# Designing a minibinder against Transmembrane protein 254 from Panpulmonata

Target sequence: MAVEKRSKDGPKKKISPPQQRQIYDPRYFAWPSRFWMLFNVFGIGLLIASTLSPARIPTFLGPIATYGRFMGTTYPNACVYLCAFTLIAHITQAAFAGKVCHDRGMATSTTVKWVFSTLLFGFSSLVLRLLPHKPVLKTA

Starting binder sequence: DELSDEEYEEYLRESEAELNAVLADPDNPEALFDAMFTNPVALRRMGKFFFLLDFFYHYHFFFLL

This is the structural model for those sequences.
């Protein structure tokens, strides 16, 4: 009779894959480029103005102001949905940024900077600055 | 010394193979969840998704309106 008993085979401790040998700089933080910061401030500001007070959009913005007023007066529900979706998207991306920073072992103060920047600037902070940052090899 | 481009590309190839193995295992969703935040190939795919969603969404507002 072949006794096939591996009585202790189940020692499984779940050791994470060596995928985590890479180490990240725990204090790395970078703001988005000036272009993306201005683009987000202007775009989100215009969306909010179109949603809440389209008549108060400054006329010196020309066709952009005309369009913002038109959208806010003609399609107010669409503007509300876009505003809510943008807020939800930025909150989701900021939460993702916080989890990534935690998993990379970044300092708490650095993590707060990334979450704040992502709340304000969305993908331009998360996708263009945080996610492409390369690790530094742990050792030799 | 930081990772060379060749070392980083090899790291990405190994990471892709690991991600594919995780995706092929339906019995371990926890491993997939962890990979979404730590695997560099998964992170790159998530970054493309966020970029396209946000960019297309704001672009749609600007043009369609």
């Amino acid at each position: 009779m072949a006794v096939e008993k591996r009585s202790k085979d189940g020692p499984k401790k779940k050791i994470s894959p060596p995928q985590q040998r890479q180490i990240y700089d725990p204090r790395y933080f970078a703001w988005p480029s000036r272009f993306w910061m201005l683009f987000n401030v202007f775009g989100i500001g215009l969306l909010i103005a179109s949603t809440l007070s389209p008549a108060r959009i400054p006329t010196f913005l020309g066709p952009i102001a005309t369009y913002g007023r038109f959208m806010g007066t003609t399609y107010p529900n669409a503007c509300v949905y876009l505003c809510a979706f943008t807020l939800i998207a930025h909150i989701t991306q900021a939460a993702f940024a916080g989890k990534v920073c935690h998993d990379r072992g970044m300092a708490t103060s650095t993590t707060v900077k990334w979450v704040f920047s992502t709340l304000l600037f969305g993908f331009s902070s998360l996708v263009l600055r945080l996610l492409p940052h390369k690790p530094v090899l742990k050792t030799a | 010394d930081e990772l060379s481009d060749e070392e980083y590309e090899e790291y990405l190839r190994e990471s892709e193979a690991e991600l594919n193995a995780v995706l092929a295992d339906p019995d371990n969703p926890e491993a997939l969840f962890d990979a979404m935040f730590t695997n560099p190939v998964a992170l790159r795919r998530m970054g493309k998704f966020f970029f396209l969603l946000d960019f297309f969404y704001h672009y749609h507002f600007f043009f369609l309106l």

All structures and effects described here are computer predictions, and none has been checked by experiment.

## The binder's three helices and its tail

The first candidate makes E18D and M36R in the binder, and predicted binding is essentially unchanged. In helix 1, E18 rests against the target's P17, whereas the shorter D18 only grazes target P18. In helix 2, methionine and arginine alike just reach target F96. Both positions look peripheral in this pose, and the starting design stays the running best.

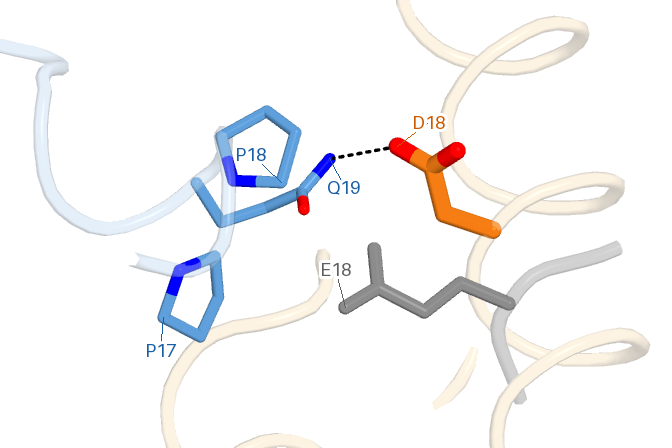
E18D beside target P17, P18 and Q19, with the old side chain gray, the new one orange and target residues blue, as in all the close-ups. In every panel, a dashed line is a polar contact in that particular model; the description keeps to bonds found in a majority of the models.

Combining M46F and L65W is predicted to weaken binding. Originally, M46 in helix 3 lies against target F96, and the terminal L65 against target Y67. The candidate cannot be placed reliably on the target, so its contacts are unknown. Either larger ring might crowd its site, but that is a guess. Neither is kept.

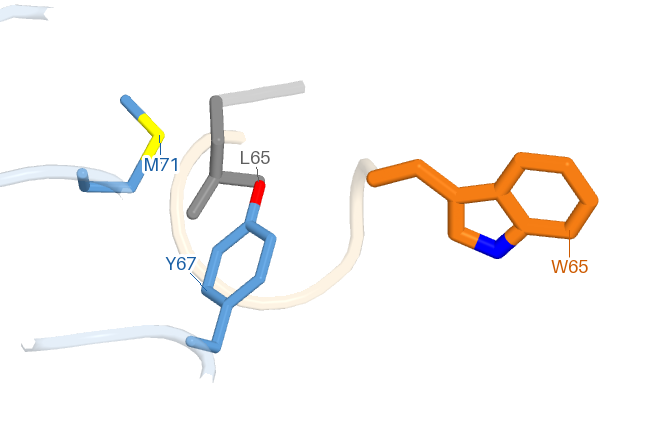
L65W near target Y67 and M71, with the variant laid onto the earlier design's pose.

A candidate with F37M and F62W also scores below the running best. Binder F37, in helix 2, sits against target F96 and K99, while F62, in helix 3, only brushes target Y67. Again the modelled placement is too uncertain to interpret. Losing the ring at 37 or enlarging the one at 62 could be responsible, and both phenylalanines stay.

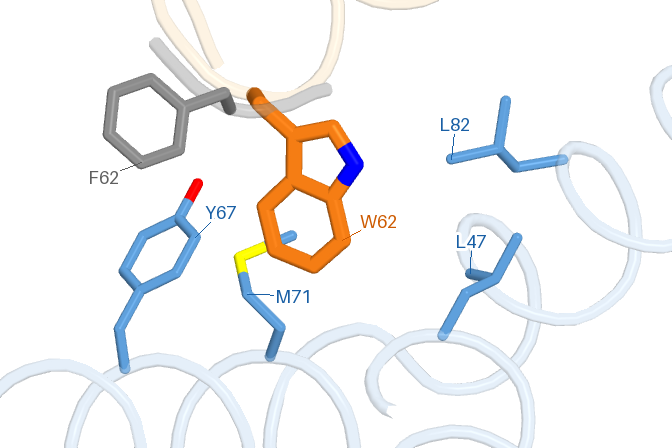
F62W with target L47, Y67, M71 and L82.

## Helix 3 and the N-terminal segment

With L3M and Y57G, predicted binding is stronger. Methionine keeps the contact that L3, in the binder's opening loop, makes with target L137. In helix 3, Y57 lies against target L82 and F85 and hydrogen-bonds to the L82 backbone. G57 instead uses its own backbone to bond to target T86.

The pose shifts: binder F37, F50 and L53 gain target V100, V127 and A89, respectively, while binder F61 leaves L82. Removing the ring plausibly lets the helix settle differently, although L3M may contribute too. This candidate becomes the running best.

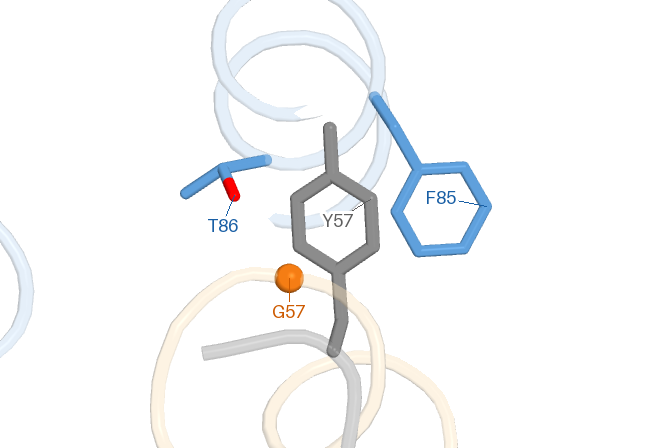
Y57G beside target F85 and T86, with the old binder laid onto the new pose.

D1G together with Y11L is predicted to strengthen binding. The first residue skims the target's C-terminal loop both before and after, and L11 preserves the tyrosine's contact with target Q22. Binder M3 and Y8 now reach target P135, though binder F62 loses target I64. A closer fit against the proline's nonpolar ring may explain the gain, which cannot be assigned to either substitution alone. Both are carried forward.

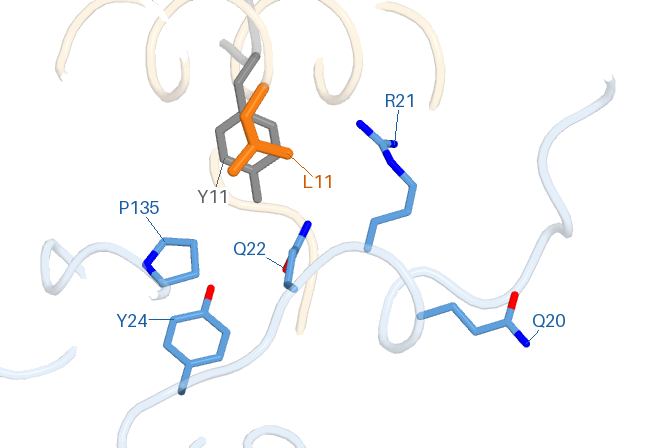
Y11L among target Q20, R21, Q22, Y24 and P135.

The pair D5Y and G47S scores below the running best. In helix 1, D5 forms a salt bridge with target K134, whereas Y5 finds no lasting partner, and binder M3 and Y8 come away from target P135. In helix 3, S47 makes fuller contact with target V127 than glycine does. The lost charge pair seems the likelier cause, since it may hold the binder's N-terminal segment in place. Both substitutions are dropped.

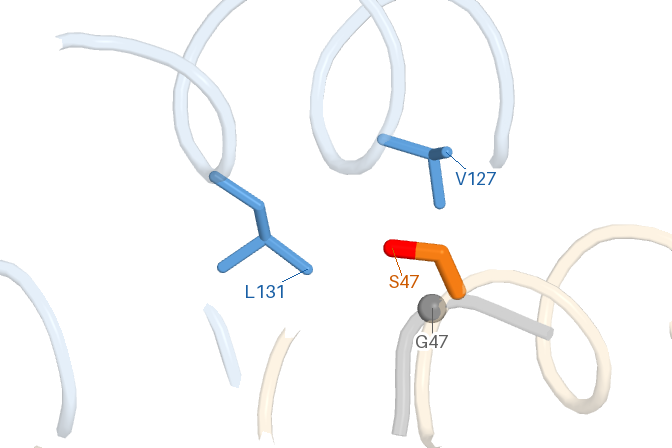
G47S next to target V127 and L131.

G57L with Y59L leaves predicted binding about the same. L57 exchanges the backbone hydrogen bond to target T86 for nonpolar contact with target F85. Binder Y59 lies against target W36, F39 and N40 and hydrogen-bonds to N40, while L59 has no stable contact. Binder F55 gains target F123. Gains and losses may cancel, but evidently glycine is not the only workable residue at 57. The running best is unchanged.

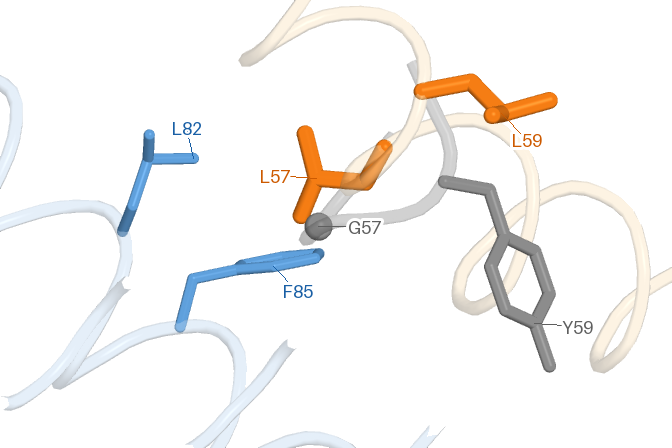
G57L and Y59L with target L82 and F85, the old binder laid onto the new pose.

## The target's F96 and K99, and the sites around them

Making F33Y and M36I in helix 2 gives stronger predicted binding. F33 and M36 only graze target K99 and F96, respectively, and their replacements sit firmly against those same residues. Tyrosine offers a ring with a polar tip, a reasonable match for lysine's long stem and charged end, and isoleucine offers a hydrophobic surface for the phenylalanine. Although binder F37 loses target V100, this becomes the running best.

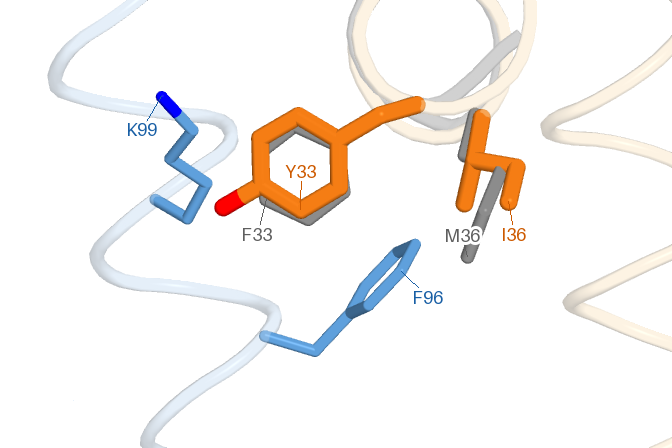
F33Y and M36I beside target F96 and K99.

The candidate carrying Y33F and Y59H scores level with the running best. Back as phenylalanine, position 33 is only in marginal contact with target K99. H59 retains target F39 and N40 but gives up W36, F123 and the hydrogen bond to N40, while binder D54 gains a hydrogen bond to target H90. Unless these effects offset each other, the hydroxyl at 33 matters little, hinting that I36 drove the previous gain. Both tyrosines stay.

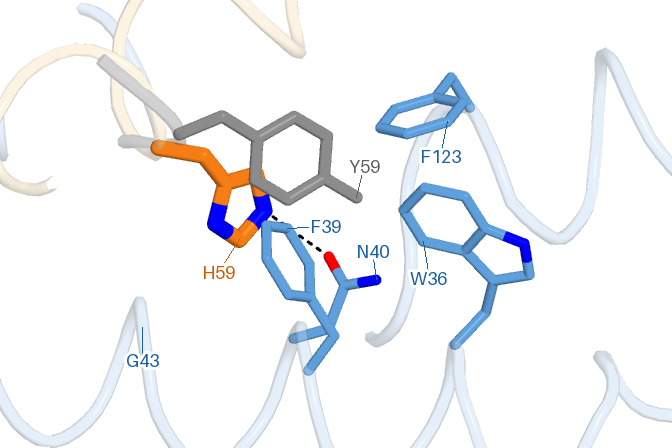
Y59H with target W36, F39, N40, G43 and F123.

For E14I with I36D, predicted binding is much weaker. Position 14 in helix 1 has no steady partner as either residue. At 36, aspartate hardly reaches target F96, which isoleucine contacts well. A short, charged side chain is probably a poor neighbour for that ring; the arginine tolerated earlier carries its charge on a long, flexible stem. E14I could also contribute, and neither is kept.

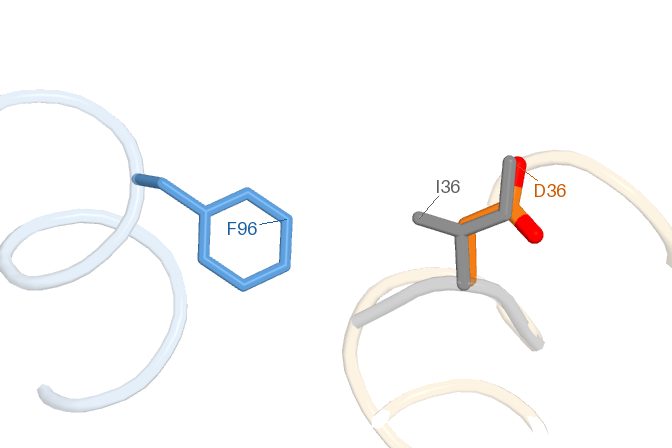
I36D next to target F96.

D5F and G47M together score far below the running best. F5 loses the salt bridge to target K134 and makes no stable contact, and binder M3 and Y8 both lose target P135, with Y8 also leaving K134. M47 reaches target V127, though its bulk may be awkward where glycine sat. A second aromatic at 5 thus coincides with the same loosening, which supports a role for the aspartate. The candidate is set aside.

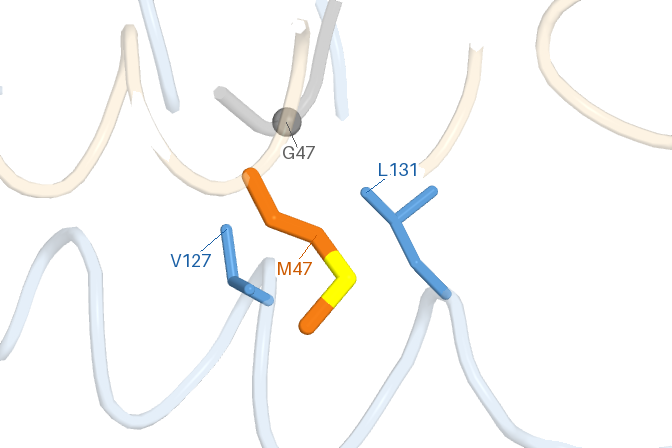
G47M beside target V127 and L131.

## Helices 2 and 3 along the target's helical surface

F51I and H60F, both in helix 3, are predicted to strengthen binding. I51 keeps the phenylalanine's contact with target F123 and adds V127, which binder F50 gives up. F60 lies against target L82 as histidine does, but its nonpolar ring should suit leucine better. Binder H58 and F61 also gain backbone hydrogen bonds with target T86 and Y67, respectively. Improved hydrophobic fit is a plausible explanation, and the pair enters the running best.

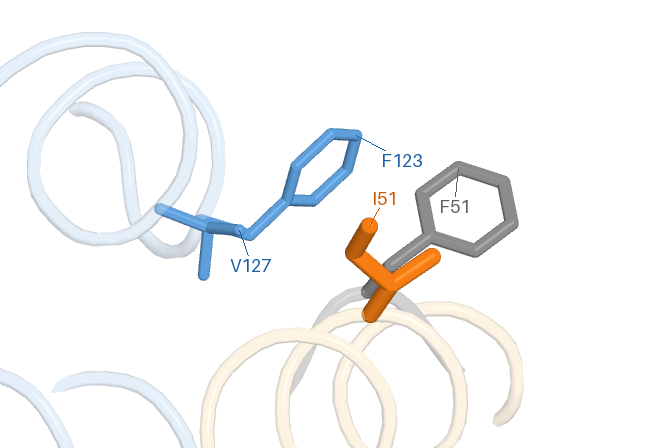
F51I against target F123 and V127.

Predicted binding is weaker with I51M and D54Q. M51 still touches target F123 and V127. Q54 keeps the aspartate's hydrogen bond to target Q93 but loses its bond to the F123 backbone. The pose moves, separating binder L53 from target A89 and binder F56 from target F85, and breaking the bond between binder H58 and target N40. The shorter aspartate may fix the helix more precisely, though the flexible methionine could share the blame. I51 and D54 remain.

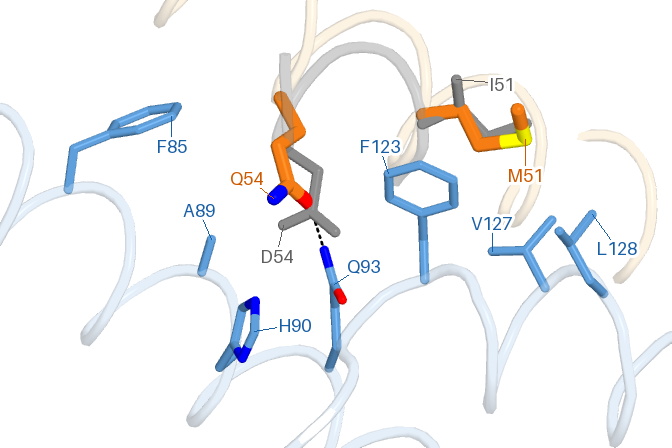
D54Q and I51M with target F85, A89, H90, Q93, F123, V127 and L128.

Introducing E2D and G57V is predicted to weaken binding greatly. Position 2 merely brushes the target's C-terminal loop either way. V57 presses against target F85 and T86, which glycine only skims, yet binder H58 loses target G43 and its hydrogen bond to N40, and binder G1 loses a backbone bond to target L137. Since leucine was tolerated at 57, size alone seems an insufficient explanation. Valine's branching next to the backbone may fit poorly, or E2D may disturb the N-terminus. Both are discarded.

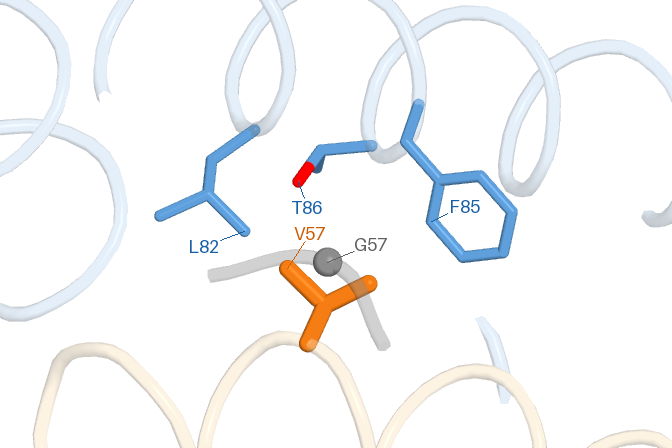
G57V among target L82, F85 and T86.

F37Y paired with G47S makes no appreciable difference to predicted binding. Y37 keeps the ring against target F96 and K99 and adds V100, while S47 again meets target V127. The added contacts bring no evident benefit, so neither substitution is adopted. Serine's tolerance here does suggest that D5Y caused the earlier decline.

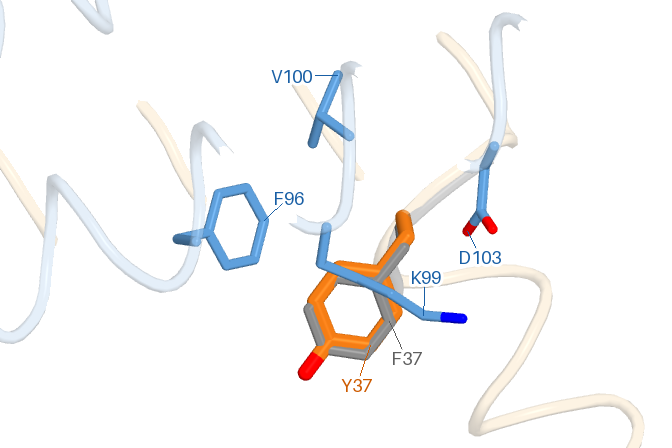
F37Y with target F96, K99, V100 and D103.

The candidate with Y33E and M46L scores below the running best. Glutamate could in principle pair with target K99, but E33 forms no persistent contact where the tyrosine ring rested. L46 touches target F96 just as methionine does. The lost ring contact is the more visible explanation, although a subtler misfit of leucine remains possible. Neither is retained.

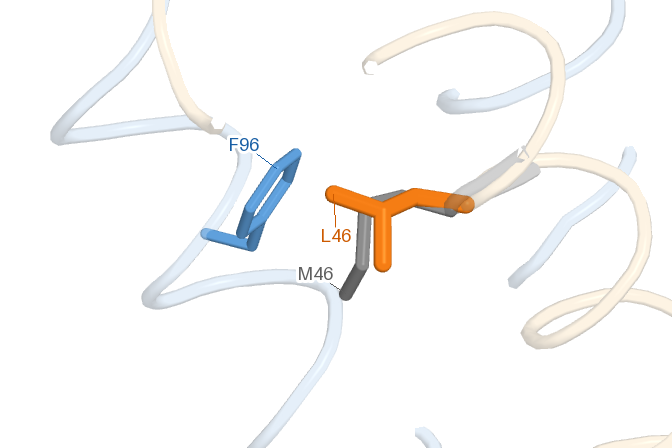
M46L beside target F96.

## What this target wants from a binder

The best design overall is the candidate that added F51I and H60F. It carries D1G, L3M, Y11L, F33Y, M36I, F51I, Y57G and H60F, scores far above the start, and has a confidently modelled interface.

Final binder sequence: GEMSDEEYEELLRESEAELNAVLADPDNPEALYDAIFTNPVALRRMGKFFILLDFFGHYFFFFLL

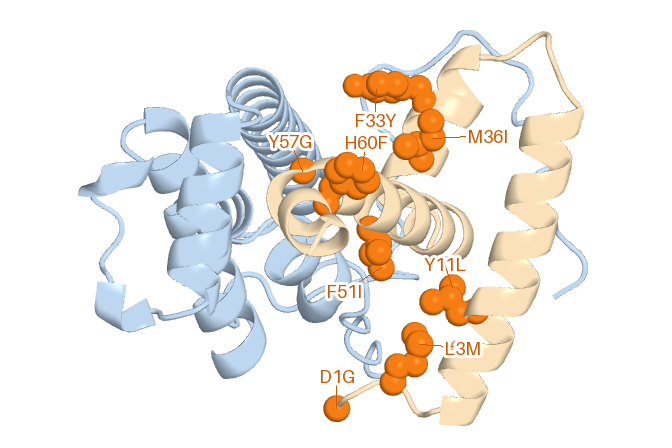
The whole final complex, with the target pale blue, the binder pale orange and side chains that differ from the start as orange spheres.

The predictions favor a largely hydrophobic face. Binder I36, F37, L43, M46 and F50 gather around target F96, with rings at 33 and 37 beside target K99. Further along, they favor isoleucine at 51 against target F123 and V127, and phenylalanine at 60 against target L82. Binder F61 meets a broad patch including target L46, L47, Y67 and M71, though it was never varied.

They also favor a few well-placed polar groups: binder D5 paired with target K134, and binder D54 bonded to target Q93 and the F123 backbone. Binder M3, Y8 and L11 supply nonpolar contact with target P135. Glycine suits binder position 57, with leucine tolerated, and glycine or serine suits 47.

Because substitutions came in pairs, the warnings are provisional. The predictions disfavor aromatics at binder position 5, acidic residues at 33 or 36, methionine at 47 or 51, glutamine at 54, and tyrosine or valine at 57. Replacing M46, or putting tryptophan at 62 or 65, also accompanies weaker predicted binding.